# Reading a Charged Strand: Antibody Edits Against a DUF2577 Protein

How does one binder satisfy a surface that is acidic, basic and greasy within a few residues? That is the problem posed by our target, a DUF2577 domain-containing protein from Ammoniphilus. The binder is an antibody Fv, with heavy-chain residues marked H: and light-chain residues marked L:, numbered sequentially along each chain. Everything here, structures and outcomes alike, comes from a prediction model rather than from measurement, and real binding may differ.

The target sequence: MEHQIIDLVTQWMKQQEHRSILISKEEDGDLDQVSLTLEDITLGKLERPDPDGYVSPQSLLFHGQGQVINETSGPLPQDVYEIPLFGTWITQNKGDSFQIRTERGIYTIQPH

The starting antibody: VH: EVQLQQSGAELVKPGASVKLSCTASGFIFTDYKMHWVKQRPEKGLEWIGRINPESGDTKYDPKFQDKATITADTSSNTAYLQLSSLTSEDTAVYYCAGSKKRILLYWGQGTTLTVSS VL: DIQMTQSPASLSASVGETVTITCRASGNVKGLVAWYQQKQGKSPQLLVYNVDNLFDGVPSRFSGSGSGTQYSLKINSLQPEDFGSYYCQHRLYLPFTFGGGTKLEIK

Predicted complex (target, then binder):
């Protein structure tokens, strides 16, 4: 399933003529935004909290030079934006944007 | 069939410059990043840098920033590595490699560069 | 920069044995580790990516494992064609870095 999320996002990105994107995270009324020039999308692995636990959760990693927006503006640290895929998550291709709903927030990816 | 065909062996004098080439076939050239990797026996594999042929954007290991220049020509599906101010430390085999999702999927056959006075 | 410390540097083994090569990253690389095989006189070839995914055509006797900073490549029941050099690599940040390599030789 996690392999499918990277393919879905990559397919959506190919439909866009530009690699500049805005990623918006919404959680409980808070909005955090990053813009970046997308270079690569990869799946990372989060550390297991318990060696006897289930398969380690993954994260979706957006690689590229970018800027954190809002009142704490600055360069995107280490040129990576991470979307942790905790618990149950759902994706939705909205055409002009791609949405990932997680237990810790809703991420919207759109052309910028 | 995917192929990365590299230019032939080079023998050059210290202080000169050289331009190595890597021609791709069997895939859409602009869908991959093109990387260069240096190999000396005592140093193993060293990543030099890469170019995104679609945008022309390059990234280098800081150790090679003043030594190497990576370019690409999308009309000929060819990536280039130019090395300047050659010294004996530049004697090595140089590989090109194509990547997707940061995975070095396809490798050229390598070009041997010998820097000798 | 992330450094990849690979061990052992060399290893002698017989056909049919099982061997394990390890790689330690100087920081968490989030499973963005790949393994390459290089036979003498040839270019490197991808074996394993994203820790445990075998590249197309790679025999199932190869397996990868690990997380965080510790990663391993295991070769079960060595075959004559498995002798050569092996390299790990991280791909999370630039520059990419390789481990120092492991030369696997016939005993």
């Amino acid at each position: 399933m996690e392999h499918q999320i990277i393919d879905l996002v990559t397919q959506w990105m190919k439909q866009q003529e530009h690699r500049s994107i805005l990623i918006s995270k919404e959680e409980d009324g808070d909005l955090d935004q990053v813009s970046l020039t997308l270079e690569d999308i990869t799946l990372g692995k989060l550390e297991r909290p318990d060696p006897d636990g289930y398969v380690s959760p993954q994260s979706l990693l957006f690689h590229g030079q970018g800027q954190v927006i809002n009142e704490t503006s600055g360069p995107l640290p280490q040129d990576v934006y991470e979307i942790p895929l905790f618990g149950t998550w759902i994706t939705q291709n909205k055409g002009d944007s791609f949405q990932i709903r997680t237990e810790r927030g809703i991420y919207t990816i759109q052309p910028h | 069939e995917v192929q990365l065909q590299q230019s032939g062996a080079e023998l050059v004098k210290p202080g000169a410059s050289v331009k190595l080439s890597c021609t791709a076939s069997g895939f859409i050239f602009t869908d991959y990043k093109m990387h260069w990797v240096k190999q000396r026996p005592e140093k193993g594999l060293e990543w030099i840098g890469r170019i995104n042929p679609e945008s022309g954007d390059t990234k280098y290991d800081p150790k090679f920033q003043d030594k190497a220049t990576i370019t690409a020509d999308t009309s000929s599906n060819t990536a280039y590595l130019q090395l300047s101010s050659l010294t004996s430390e530049d004697t090595a085999v140089y590989y090109c490699a194509g990547s997707k999702k940061r995975i070095l999927l396809y490798w050229g056959q390598g070009t041997t560069l010998t820097v000798s006075s | 920069d992330i450094q990849m410390t690979q061990s052992p540097a060399s290893l002698s083994a017989s056909v049919g044995e099982t061997v394990t090569i390890t790689c330690r990253a100087s920081g968490n690389v989030k499973g963005l580790v790949a393994w390459y095989q290089q036979k003498q006189g040839k270019s490197p070839q991808l074996l394993v990516y994203n820790v445990d995914n075998l590249f197309d055509g790679v025999p199932s006797r190869f397996s990868g494992s690990g997380s965080g900073t510790q990663y391993s490549l295991k070769i079960n029941s060595l075959q004559p064609e498995d002798f050569g050099s092996y390299y790990c690599q991280h791909r999370l940040y630039l520059p990419f870095t390789f481990g120092g390599g492991t030369k696997l030789e016939i005993k």

The site centres on a target strand running from E39 to K45. E39 and D40 are acidic, T42 and L43 follow, and K45 is basic. Nearby lie L61, H63, Q78, V80 and the acidic E82.

In the starting model, the heavy chain brings positive charge to the acidic end: H:K33, H:R50, H:K59 and H:R102 all form salt bridges there. The light chain covers the rest. L:K30 pairs backbone to backbone with target K45 and bridges to E82, while L:D52 bridges to K45. Each candidate below changes two residues of the running best, which for now is this start.

## K to L at position H:33, with Y to F at position L:93

This candidate is inferior by the score, so the start remains the running best. In CDR-H1, H:K33 bridges to target D40 and hydrogen-bonds to the backbone of E39; H:L33 only packs against E39. In CDR-L3, L:Y93 loses its hydrogen bond to Q78, though L:F93 still packs on Q78 and V80. A likely reason is that both edits give up polar groups on a polar surface. Their separate shares are unknown.

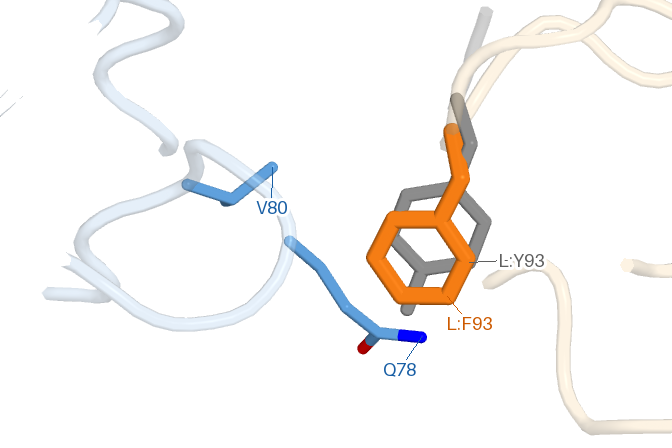
Close-up of the Y to F edit at position L:93, old side chain gray and new one orange, with target Q78 and V80 in blue. Each close-up shows one of several predicted models, with close polar atoms joined by dashes; a bond that most other predictions lack is treated as absent in the text.

## L to T at position L:32, with V to F at position L:51

Predicted affinity is far lower here, and the start stays in place. L:L32, in CDR-L1, packs on target T42 and L61; the smaller, more polar L:T32 only grazes L43 and L61. In CDR-L2, L:F51 still packs on K45, as L:V51 does. The lost greasy contact with L61 probably matters, but the bulkier ring at position 51 cannot be cleared of blame.

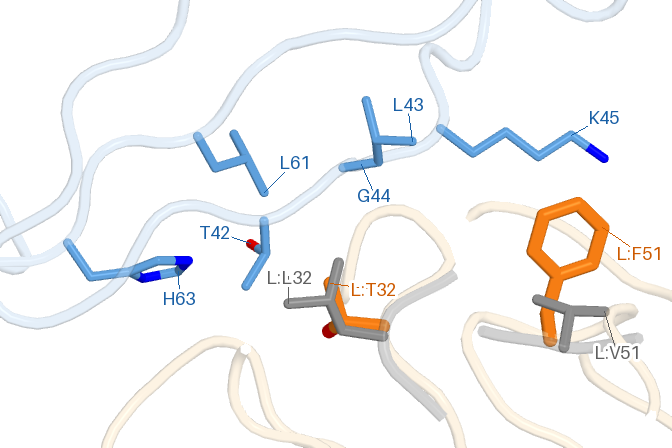
Close-up of the L to T edit at position L:32 and the V to F edit at position L:51, with target T42, L43, G44, K45, L61 and H63.

## D to R at position H:57, with K to Y at position L:30

By the score, this pair is far inferior, and the running best is unchanged. H:D57, in CDR-H2, sits near target E39, acid beside acid, so an arginine looks sensible on paper. L:K30, in CDR-L1, packs on L61 and bridges to E82, and tyrosine has no positive charge to keep that bridge. The model settles on no reliable placement for the pair, so there are no new contacts to read, and the fate of H:R57 alone stays open.

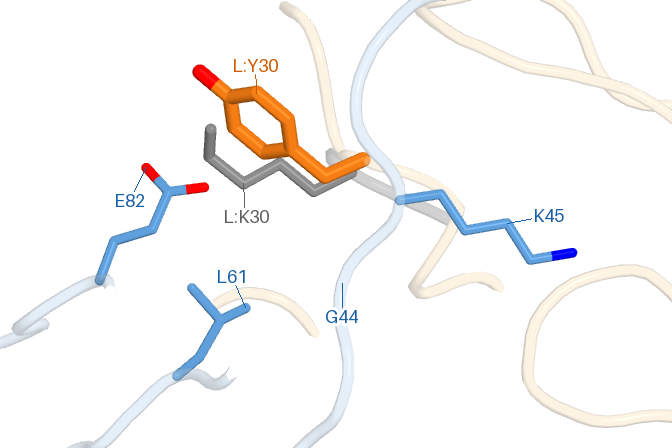
Close-up of the K to Y edit at position L:30, laid onto the earlier design's pose, with target G44, K45, L61 and E82.

## R to V at position H:50, with D to R at position L:52

Far lower predicted affinity again; the start is kept. H:R50, in CDR-H2, bridges to target E39, and valine cannot. L:D52, in CDR-L2, bridges to K45, and arginine puts positive charge beside positive charge. Each edit removes a charge match, which plausibly explains why no dependable bound arrangement is predicted, but the two are not separated.

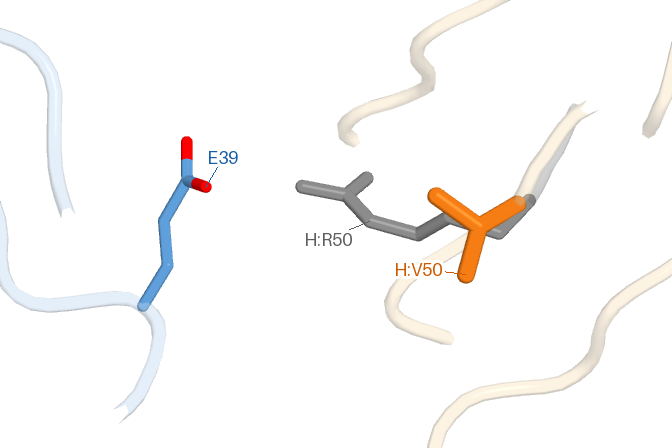
Close-up of the R to V edit at position H:50, laid onto the earlier design's pose, with target E39.

## L to F at position L:92, with L to Y at position L:94

This candidate is superior by the score and becomes the running best, so both CDR-L3 edits are carried forward. L:L92 only brushes target L61, H63 and V80, whereas L:F92 packs on Q78 and V80. L:L94 has no lasting contact, whereas L:Y94 packs on E39 and hydrogen-bonds to it. There are costs: L:Y93 loses its hydrogen bond to Q78, and L:K30 no longer packs on L61. Larger aromatic side chains probably fill space that the leucines leave underused, though the gain belongs to the pair.

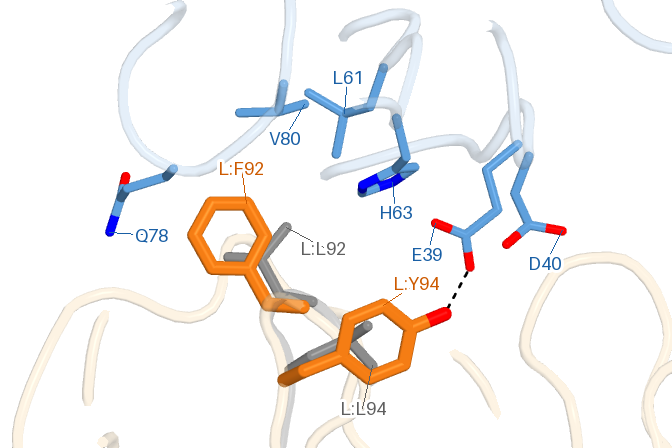
Close-up of the L to F edit at position L:92 and the L to Y edit at position L:94, with target E39, D40, L61, H63, Q78 and V80.

## G to P at position L:31, with Y to M at position L:94

The score puts this candidate far below the running best, which stands. L:G31, in CDR-L1, merely skims target K45, but proline is much more rigid than glycine and may disturb the loop. L:M94 lacks the hydroxyl that lets L:Y94 hydrogen-bond to E39. With no trustworthy pose, the damage cannot be divided between them.

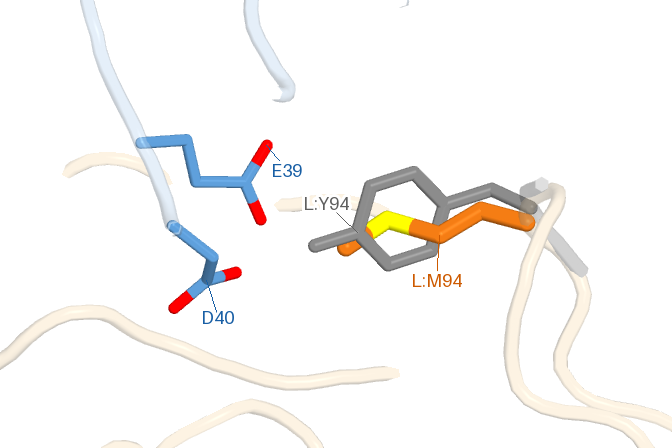
Close-up of the Y to M edit at position L:94, laid onto the earlier design's pose, with target E39 and D40.

## K to Y at position L:30, with V to L at position L:51

Predicted affinity is lower, and the running best holds. The whole binder shifts. L:Y30 now packs on target L76, P77 and Y81 and hydrogen-bonds to the backbone of E82, but the salt bridge to E82 and the backbone pairing with K45 are gone. L:L51 leaves K45 and only grazes T72. Elsewhere, H:R102 loses its hydrogen bond to H63. New aromatic contacts apparently don't repay the lost charge pairing, though the shift blurs any single cause.

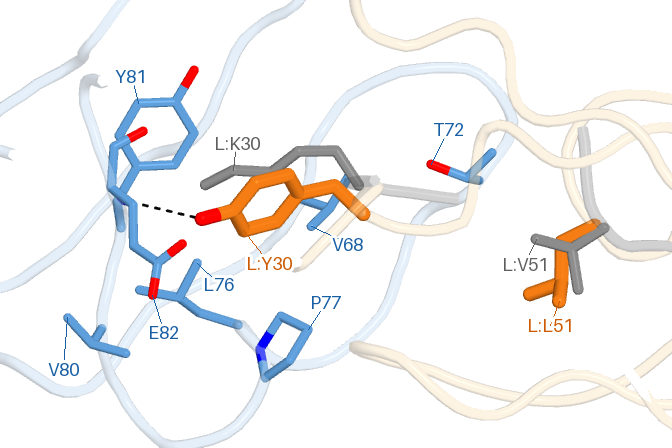
Close-up of the K to Y edit at position L:30 and the V to L edit at position L:51, the old binder laid onto the new pose, with target V68, T72, L76, P77, V80, Y81 and E82.

## G to R at position L:31, with Y to K at position L:94

Far inferior by the score, this one also leaves the running best alone. L:R31 would bring positive charge towards target K45, a probable clash of like charges. L:K94 is the surprise: a positive residue near E39 sounds attractive, yet the pair yields no firm binding pose. The contacts cannot say which edit is responsible.

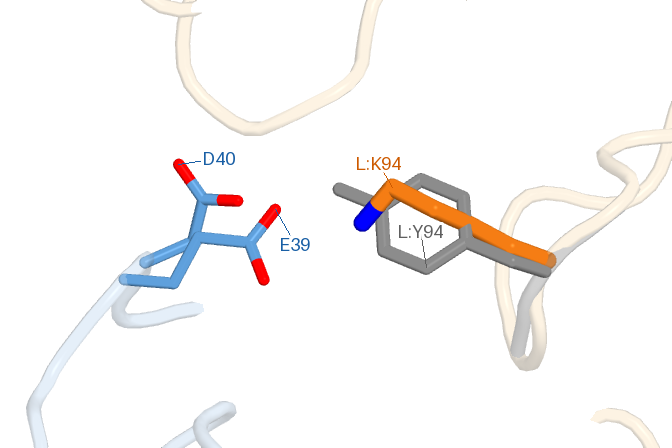
Close-up of the Y to K edit at position L:94, laid onto the earlier design's pose, with target E39 and D40.

## R to S at position H:50, with R to Q at position H:102

Predicted affinity falls far, and the running best remains. H:R50 bridges to target E39; H:R102, in CDR-H3, bridges to E39 and D40 and also touches T42 and H63. Serine and glutamine are polar but uncharged. Removing two positive charges from an acidic patch is the likely trouble, and the model finds no convincing pose.

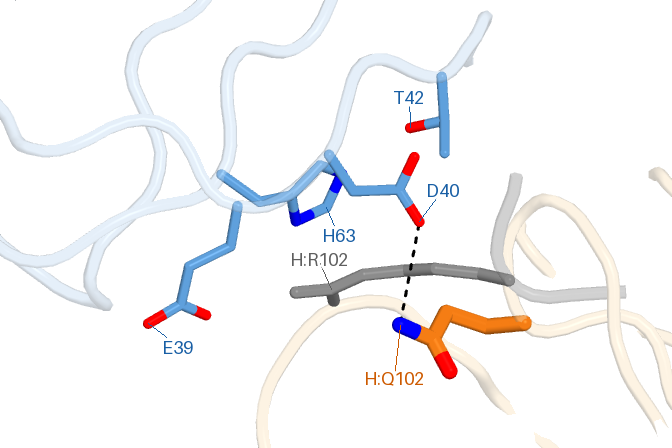
Close-up of the R to Q edit at position H:102, with target E39, D40, T42 and H63.

## R to I at position H:102, with D to W at position L:52

Here too the score is far worse, so nothing is carried forward. H:I102 cannot bridge to target E39 or D40, and L:W52 cannot bridge to K45. Greasy bulk replaces charge at both ends of the strand, a plausible reason for the uncertain pose, though the edits arrive together.

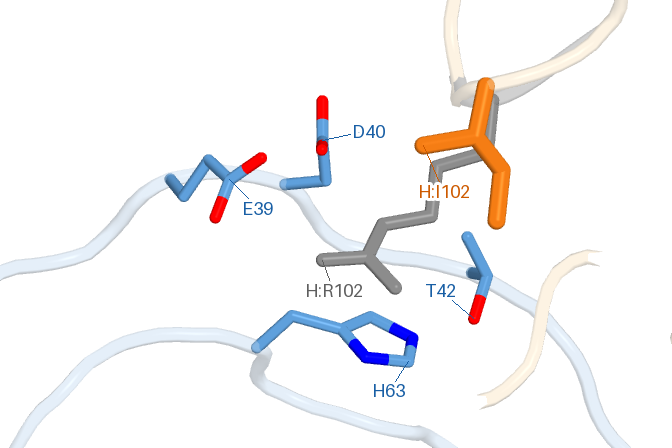
Close-up of the R to I edit at position H:102, laid onto the earlier design's pose, with target E39, D40, T42 and H63.

## K to R at position L:30, with Y to L at position L:94

This candidate is inferior by the score, and the running best stays. Position 30 looks healthy: L:R30 keeps the backbone pairing with target K45 and the bridge to E82, and adds packing on L61 and E82. Position 94 does not: L:L94 barely meets E39, losing the hydrogen bond. That loss may outweigh the gains at position 30.

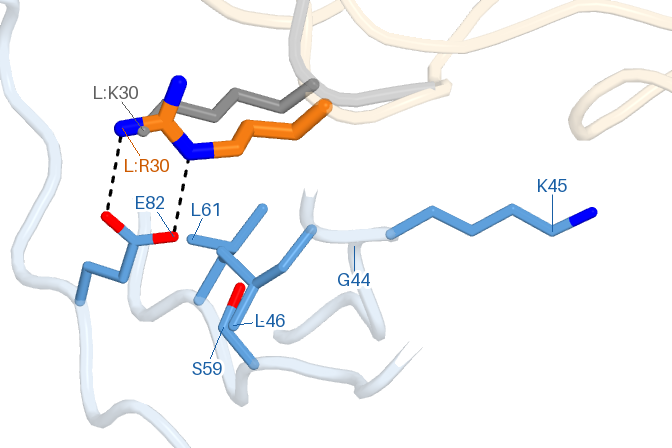
Close-up of the K to R edit at position L:30, with target G44, K45, L46, S59, L61 and E82.

## N to D at position L:28, with K to Y at position L:30

Predicted affinity is far lower, with no change to the running best. L:N28, in CDR-L1, lightly touches target E47, so aspartate sets acid near acid. L:Y30 again gives up the positive charge facing E82. Both changes suit the local charges poorly, which may be why no secure pose emerges.

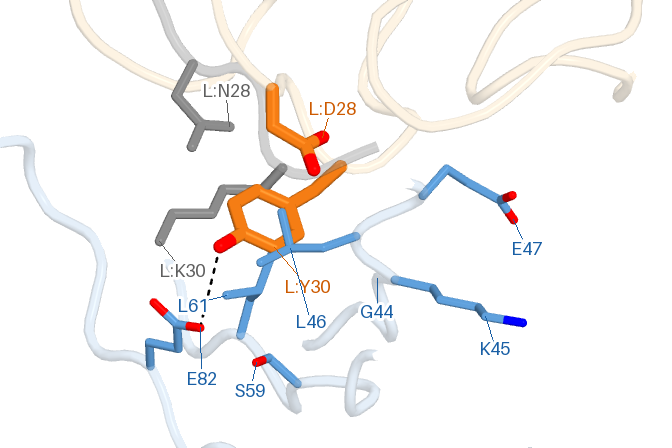
Close-up of the K to Y edit at position L:30 and the N to D edit at position L:28, with target G44, K45, L46, E47, S59, L61 and E82.

## K to R at position L:30, with R to N at position L:91

This candidate is superior by the score and becomes the new running best, carrying both edits forward. L:R30 keeps its hold on target K45 and E82 and adds packing on L61 and E82. Position 91, in CDR-L3, has no steady target contact before or after. The backbone of L:F92 gains a hydrogen bond to H63, while H:R102 loses its bridge to E39. Arginine's broader charged group may help, but the same edit sat in a losing pair earlier, so it does not settle the outcome alone.

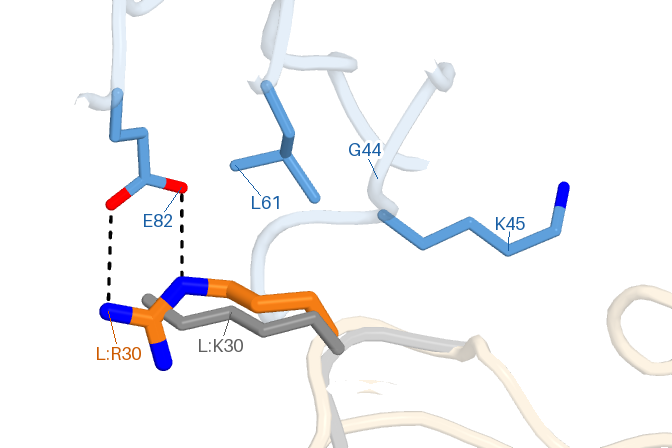
Close-up of the K to R edit at position L:30, with target G44, K45, L61 and E82.

## L to M at position H:104, with N to S at position L:91

The score is essentially level, and the running best is retained. Neither H:104, in CDR-H3, nor L:91 has a steady target contact in either version. H:R102 regains its bridge to target E39, yet no clear gain follows. Edits away from the contact surface plausibly have little to change.

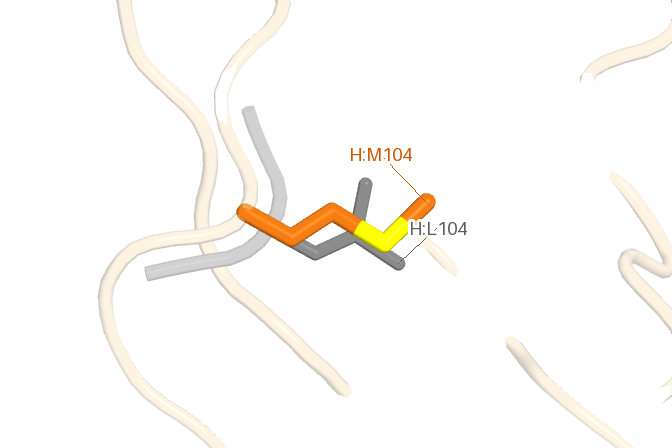
Close-up of the L to M edit at position H:104, where no target residue is close enough to be drawn.

## R to N at position L:30, with V to K at position L:51

Predicted affinity is far lower, and the running best stands. L:N30 only skims target G44, K45 and E47, losing the bridge to E82 and the packing on L61. L:K51 has no steady contact, where L:V51 packs on K45; like charges probably repel. L:D52 loses its bridge to K45 as well. The two edits share the blame.

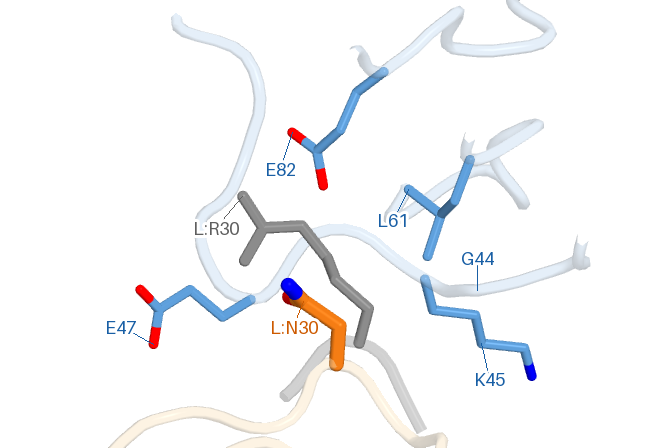
Close-up of the R to N edit at position L:30, with target G44, K45, E47, L61 and E82.

## The design that remains

The overall best carries F at L:92, Y at L:94, R at L:30 and N at L:91, and is far superior to the start by the score.

The final antibody: VH: EVQLQQSGAELVKPGASVKLSCTASGFIFTDYKMHWVKQRPEKGLEWIGRINPESGDTKYDPKFQDKATITADTSSNTAYLQLSSLTSEDTAVYYCAGSKKRILLYWGQGTTLTVSS VL: DIQMTQSPASLSASVGETVTITCRASGNVRGLVAWYQQKQGKSPQLLVYNVDNLFDGVPSRFSGSGSGTQYSLKINSLQPEDFGSYYCQHNFYYPFTFGGGTKLEIK

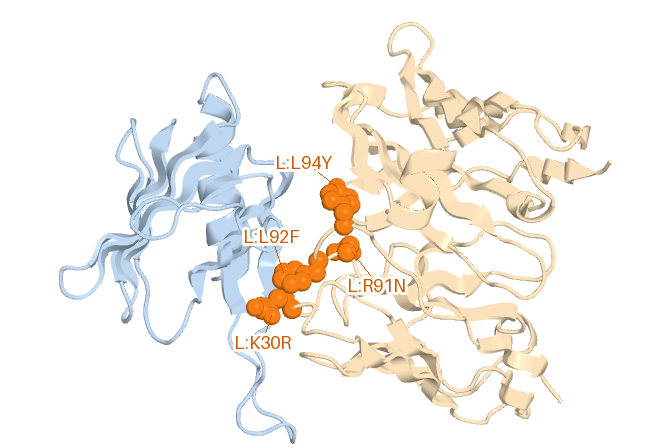
The whole final complex, target pale blue and binder pale orange, with the side chains that differ from the start as orange spheres.

## What this target wants from a binder

The predictions favor a binder that mirrors the strand's charges. Facing target E39 and D40, they favor positive side chains at H:33, H:50 and H:102; every uncharged replacement tried there sits in a losing pair. Facing K45, they favor an acid at L:52, with small, greasy valine beside it at L:51.

At L:30, a long positive side chain suits E82 and L61. Arginine appears in one winning and one losing pair, while tyrosine and asparagine appear only in losing ones. Leucine at L:32 offers L61 a greasy partner. Phenylalanine at L:92 and tyrosine at L:94 arrive together in a winning pair, and methionine, lysine and leucine at 94 all lose in company.

What to avoid is uncharged residues where a salt bridge stands, positive charge pushed towards K45, and changes to the glycine at L:31, tested only alongside edits at 94. Because edits always come in pairs, these are leanings of the model, best tested one residue at a time.